Engineer: The target is a DUF3783 domain-containing protein from Bacillota, possibly just one domain of it: MKNLFFHCLPVRKAHRMEEIMRETILLFHFSDKDRRNKLTRALLPLGMKIREVVREDYLQPAGYLAGNKEILPVDEIYTGEELAGEMILMAGLSNSRVDGVLKAIRKSGIGPVPYKAVLTPANQEWNVIKLFQEIKSEHEQMEKRE

The starting design is a 71-residue minibinder: QPPVIAFEIESPEGPIEGRMQKRPAPKDAALTGEAGRPYYIVVLDLPDGRTEVFRMPERFGDALVRYLDAQ

Predicted structure:
Amino acid sequence: MKNLFFHCLPVRKAHRMEEIMRETILLFHFSDKDRRNKLTRALLPLGMKIREVVREDYLQPAGYLAGNKEILPVDEIYTGEELAGEMILMAGLSNSRVDGVLKAIRKSGIGPVPYKAVLTPANQEWNVIKLFQEIKSEHEQMEKRE
Amino acid sequence: QPPVIAFEIESPEGPIEGRMQKRPAPKDAALTGEAGRPYYIVVLDLPDGRTEVFRMPERFGDALVRYLDAQ
């Protein structure tokens, strides 16, 4: 019985092609328009995708937000507090391209952005809240050692 | 983690690209019946560039996966 219903559907299995990870910069809590514009102008010549992540998406896995089709979203909306700071997540970049982004951030003149990370196989599964907490904790530990 | 199943739906506006993955039953003890069972997250990328995300009941998703595997 159920097979008869599916015979009428225009649906077929697809093979996903191996995709080159697109170089992507994710911005979190850049609510100051002037800072955001200066940053995005400085990044524009690098030819990377820039995505501003809204607070409602903070329960999403970082890998999903970065465009990894192997990681599917959750169907929940985040309603909690905004991040306690600005965050930048860099995905699909080589080490030299990361250095280029860091240079561009400095040249933008916006001042320090202390919470920056690179997307990794491990942190791809973390939602934005978990990611921010880990980055902030690492930053605070480094400051205590000084 | 369960596998991500990729599929395609024909439409007059062009192909709709879909992905689905089985998720465990929600942990909310108040959910019973279908709502308390495992389910699929489904993602559809529409030809106009929009993306739709929704839940599909376990029994329907399992049947769809079996149909897709039989093609």

How does it sit?

Analyst: Every structure and outcome here comes from computational prediction, with nothing measured in a lab. The binder's first strand forms backbone hydrogen bonds with target P10, R12 and A14. Its other strands meet the target loop from K69 to D75, and its helix lies against target F6 and V11 to K13.

Engineer: Binder A6 makes a backbone hydrogen bond with target A14. What does A6→W do?

Analyst: Computed binding goes up, and this becomes the running best. The pose shifts, with W6 bonding to the backbone of target K13 and resting against K13, H15, K69 and E70. The large ring probably bridges two target segments that alanine cannot span.

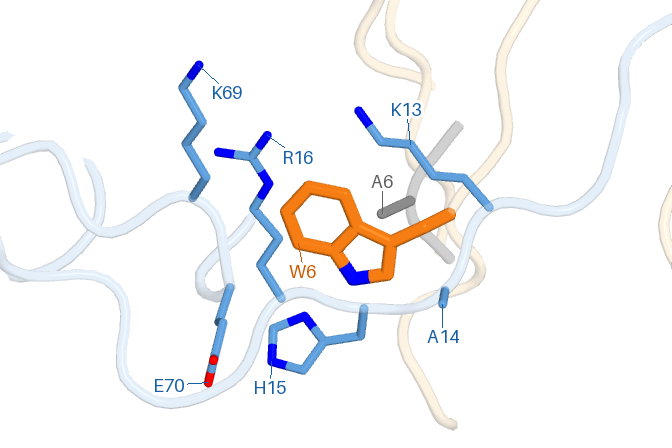
A6→W, with the old side chain gray, the new one orange, and target K13 to R16, K69 and E70 blue. In every panel, a dashed line is a polar contact in that particular model; some don't hold up in repeat predictions, and the text doesn't count them.

Engineer: In that pose, A63 on the binder's helix has no stable target contact. What about A63→L?

Analyst: It scores above the running best and is kept. The pose shifts again, bringing binder W6 onto target A14 and R16 and away from K13. Leucine makes no consistent contact in this prediction, so its benefit may be indirect.

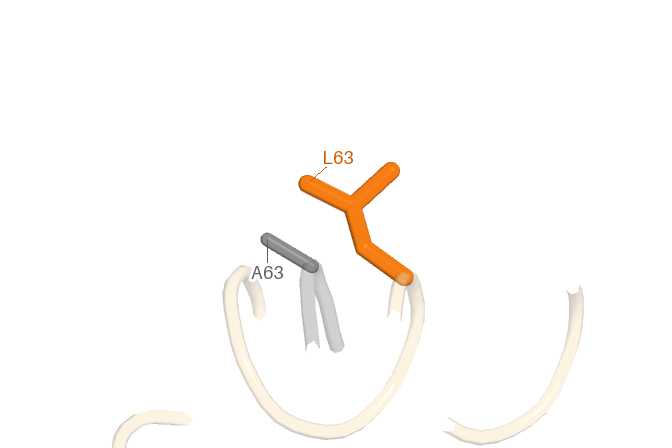
A63→L, with no target residue near enough to draw.

Engineer: And G36→A + F54→Y? Neither binder residue, one in a loop and one on the fourth strand, holds a target contact.

Analyst: This design is expected to be a stronger binder, and both mutations carry forward. Y54 reaches target K2, while binder R55 stops packing against target D75 but retains their salt bridge. The new contact may help, though neither mutation can be credited alone.

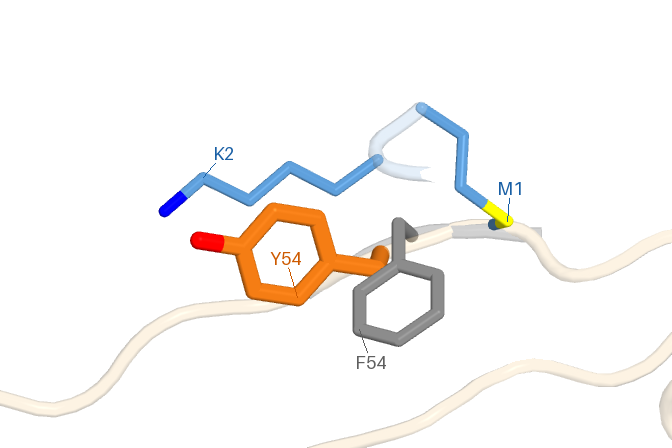
F54→Y beside target M1 and K2.

Engineer: Binder F60 now grazes target N3 and F5, and binder D69 grazes target K13. How does F60→Y + D69→S fare?

Analyst: Computed binding is essentially unchanged, so the running best stays. Y60 only brushes target F5, and S69 has no lasting contact. Both helix positions seem peripheral.

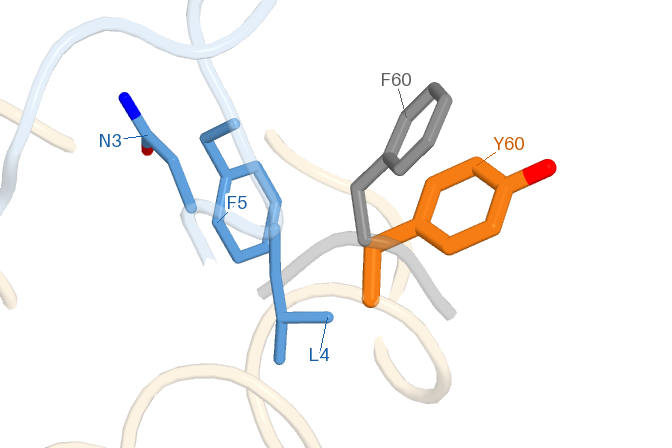
F60→Y beside target N3, L4 and F5.

Engineer: What about E10→Q + I41→L? Binder E10 pairs with the backbone of target P10, and I41, on the third strand, sits against target L72, P73 and D75.

Analyst: It scores far below the running best. Q10 preserves the contacts with target P10, but L41 loses target L72, and binder R23 loses its hydrogen bond to that residue's backbone. A poorer fit against the loop is plausible, although removing E10's charge could also matter.

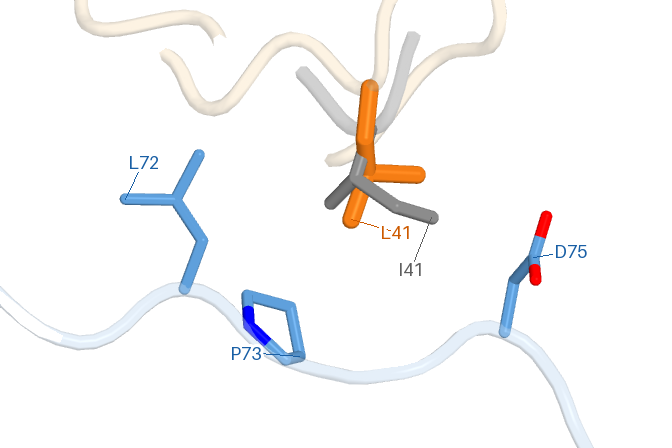
I41→L beside target L72, P73 and D75.

Engineer: L68, on the binder's helix, lies against target V11, R12 and K13. What happens with L68→E?

Analyst: Computed binding goes down. E68 only skims target V11 and R12, and binder Q71 loses its hold on V11 to K13. Despite the positive charges nearby, this spot appears to prefer nonpolar packing.

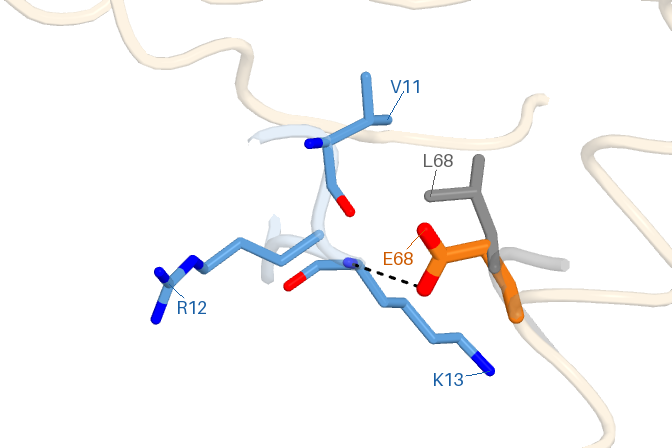
L68→E beside target V11, R12 and K13.

Engineer: Binder L64 touches target F6, while the terminal Q71 contacts target R12 and hydrogen-bonds to the backbone of V11 and K13. What of L64→A + Q71→Y?

Analyst: The prediction is a weaker binder. A64 touches target F5 instead, Y71 finds no stable partner, and binder L68 loses target V11. Reduced hydrophobic bulk and the loss of glutamine's hydrogen bonds could each contribute.

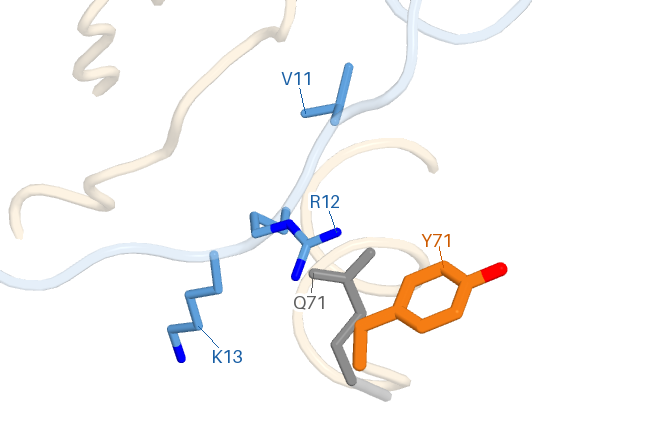
Q71→Y beside target V11, R12 and K13.

Engineer: In the running best, binder W6 contacts target A14, R16 and K69, and binder L63 now meets target F6. What does W6→A + L63→A give?

Analyst: That design scores below the running best. A6 retains its backbone bond and packing with target A14 but loses R16 and K69, while A63 still touches target F6. The smaller side chains probably bury less surface, consistent with the earlier gains at both positions.

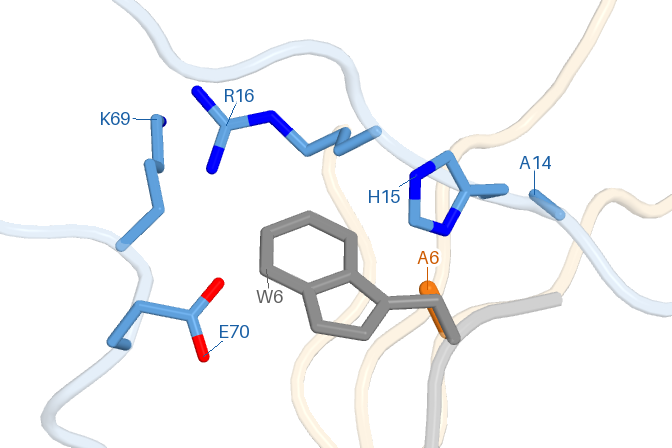
W6→A beside target A14 to R16, K69 and E70.

Engineer: R55, on the binder's fourth strand, forms a salt bridge with target D75. How about R55→K?

Analyst: It scores about level and is not adopted. K55 keeps the salt bridge and packs against target D75, while binder I41 loses that residue and binder F60 gains target F5. Either positive side chain seems to serve.

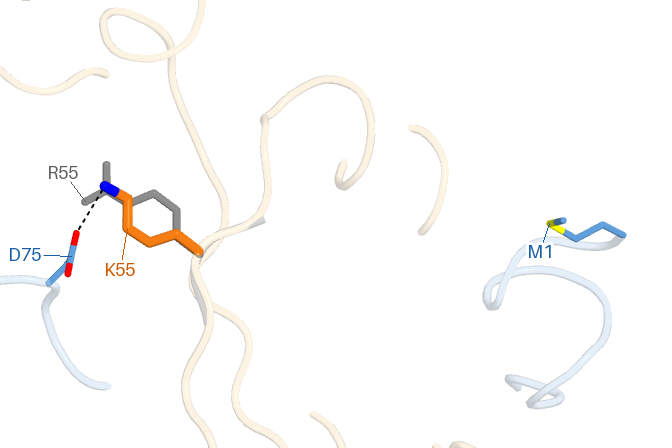
R55→K beside target M1 and D75.

Engineer: R19, on the binder's second strand, lies against target K69 and L72 and hydrogen-bonds to K69's backbone, despite their like charges. What does R19→K do?

Analyst: Computed binding drops sharply. K19 keeps the hydrogen bond and the contact with target L72, but no longer packs against K69. Binder D45 loses its salt bridge to target K69, and binder I41 loses target P73. Arginine's broad, flat end may organize this patch in a way that charge alone cannot.

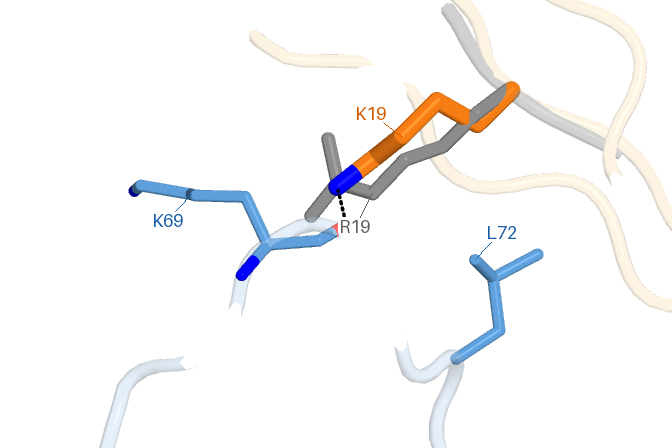
R19→K beside target K69 and L72.

Engineer: And Q21→F + F60→M? Binder Q21, on the second strand, just brushes target L72, as binder F60 does target N3 and F5.

Analyst: This is expected to be a much weaker binder. F21 spreads across target E70 to P73, and M60 makes no steady contact. Binder V4 and R19 lose target L72, and binder R23 trades its hydrogen bond there for packing. The ring may crowd out better interactions, though its effect isn't isolated.

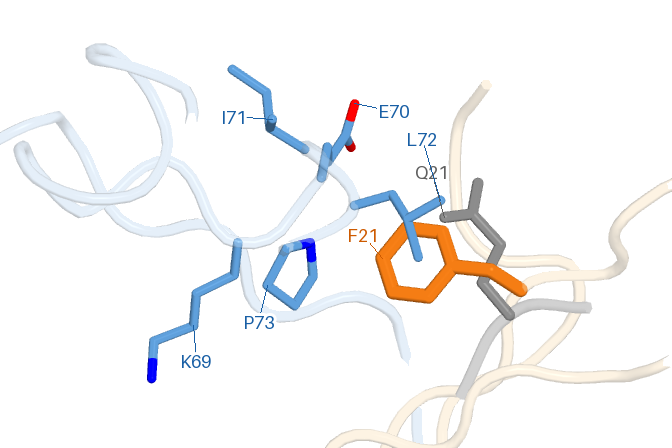
Q21→F beside target K69 to P73.

Engineer: Binder R19 contacts target K69 and L72, and binder D45 makes the salt bridge to K69. What comes of R19→K + D45→I?

Analyst: It falls far below the running best. The predicted placement is too uncertain to read contacts from. R19→K is already damaging alone, and isoleucine cannot form a salt bridge, but any added cost is unclear.

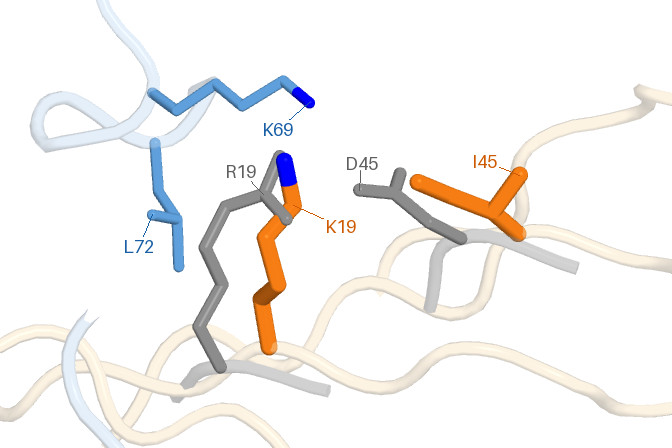
R19→K + D45→I with target K69 and L72.

Engineer: F7, on the binder's first strand, rests on target V11, and binder F60 skims target N3 and F5. What about F7→Y + F60→W?

Analyst: Computed binding goes down. Y7 touches target L4 and V11, W60 meets target F5, and binder Y67 gains target V11. These added contacts don't explain the decline.

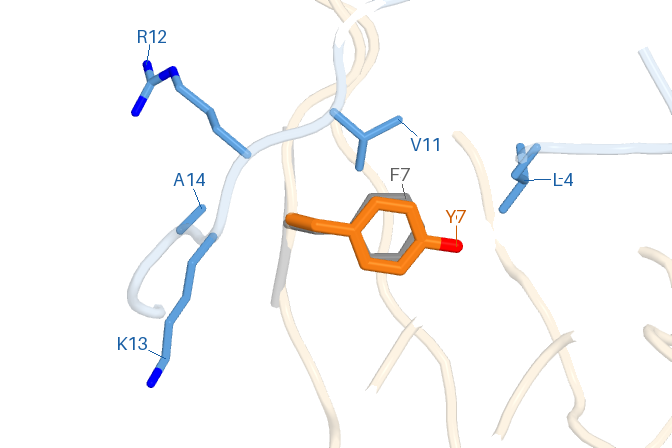
F7→Y beside target L4 and V11 to A14.

Engineer: How does R19→E + Q71→H fare? Binder R19 holds target K69 and L72, and binder Q71 holds target V11 to K13.

Analyst: A far weaker binder is predicted, with no reliable placement on the target. Glutamate might look like a natural partner for target K69, but arginine's shape probably matters more than relieving the repulsion. Replacing Q71 may contribute too.

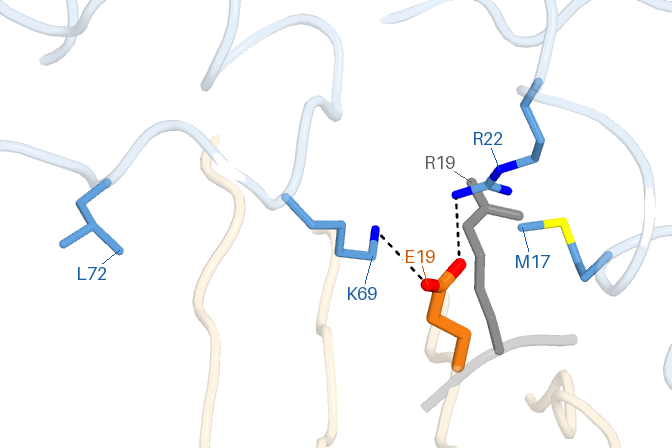
R19→E with target M17, R22, K69 and L72.

Engineer: Binder E10 pairs with target P10, and binder L63 leans on target F6. What does E10→D + L63→Q do?

Analyst: Computed binding holds about steady, and the running best stands. D10 keeps the contacts with target P10 and adds a salt bridge to R12, while Q63 leaves target F6. The changes may offset each other, or both may be minor.

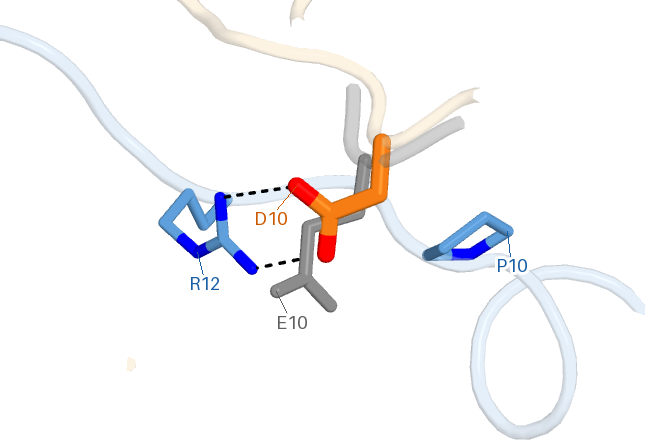
E10→D beside target P10 and R12.

Engineer: And I9→G + L63→E, where binder I9 touches target V11 and binder L63 touches target F6?

Analyst: It scores about the same and is not kept. G9 only grazes target C8, P10 and V11, E63 has no stable contact, and binder E10 lets go of target P10. New contacts may compensate, as binder E8 reaches target A14 and binder I16 reaches target H7 and C8.

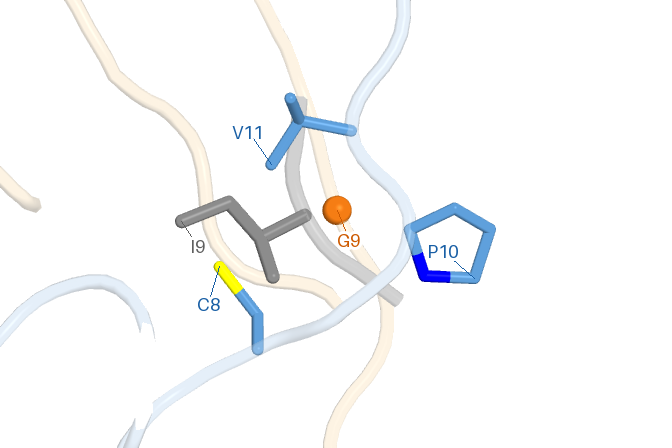
I9→G beside target C8, P10 and V11.

Engineer: Which design is best overall?

Analyst: The one carrying A6→W + G36→A + F54→Y + A63→L, which scores far above the start and has a confidently predicted interface: QPPVIWFEIESPEGPIEGRMQKRPAPKDAALTGEAARPYYIVVLDLPDGRTEVYRMPERFGDLLVRYLDAQ

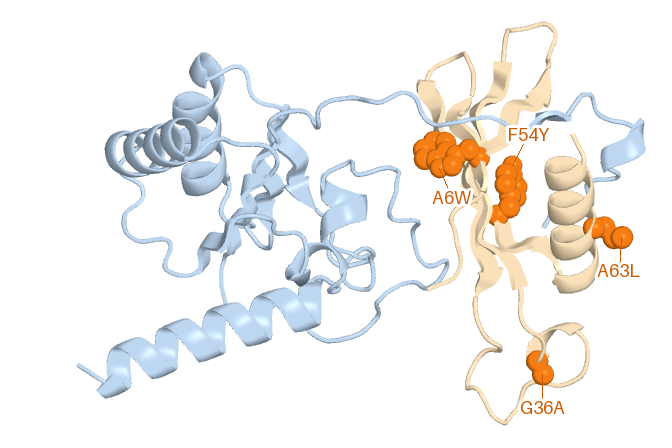
The final complex, with the target pale blue, the binder pale orange and side chains that differ from the start as orange spheres.

Engineer: What does this target want from a binder?

Analyst: The predictions favor a close fit to the target loop from K69 to D75. The clearest requirement is arginine at binder position 19, accompanied by acidic D45 opposite target K69, hydrophobic I41 and V43 against target L72 and P73, and R23 bonding to their backbone. Arginine or lysine at binder position 55 suits target D75.

They also favor a binder strand paired with target P10 to A14, with a large aromatic, tryptophan, at position 6. Nonpolar L68 and hydrogen-bonding Q71 on the binder hold target V11 to K13, while binder L63, L64 and Y67 cover target F6. Leucine scores above alanine at 63, though polar residues there are tolerated in paired mutations.

The predictions argue against replacing binder R19 or putting glutamate at 68. With less certainty, because the mutations come in pairs, they also disfavor leucine at 41, a bulky ring at 21 and replacing Q71. Extra contacts alone are no sign of better computed binding.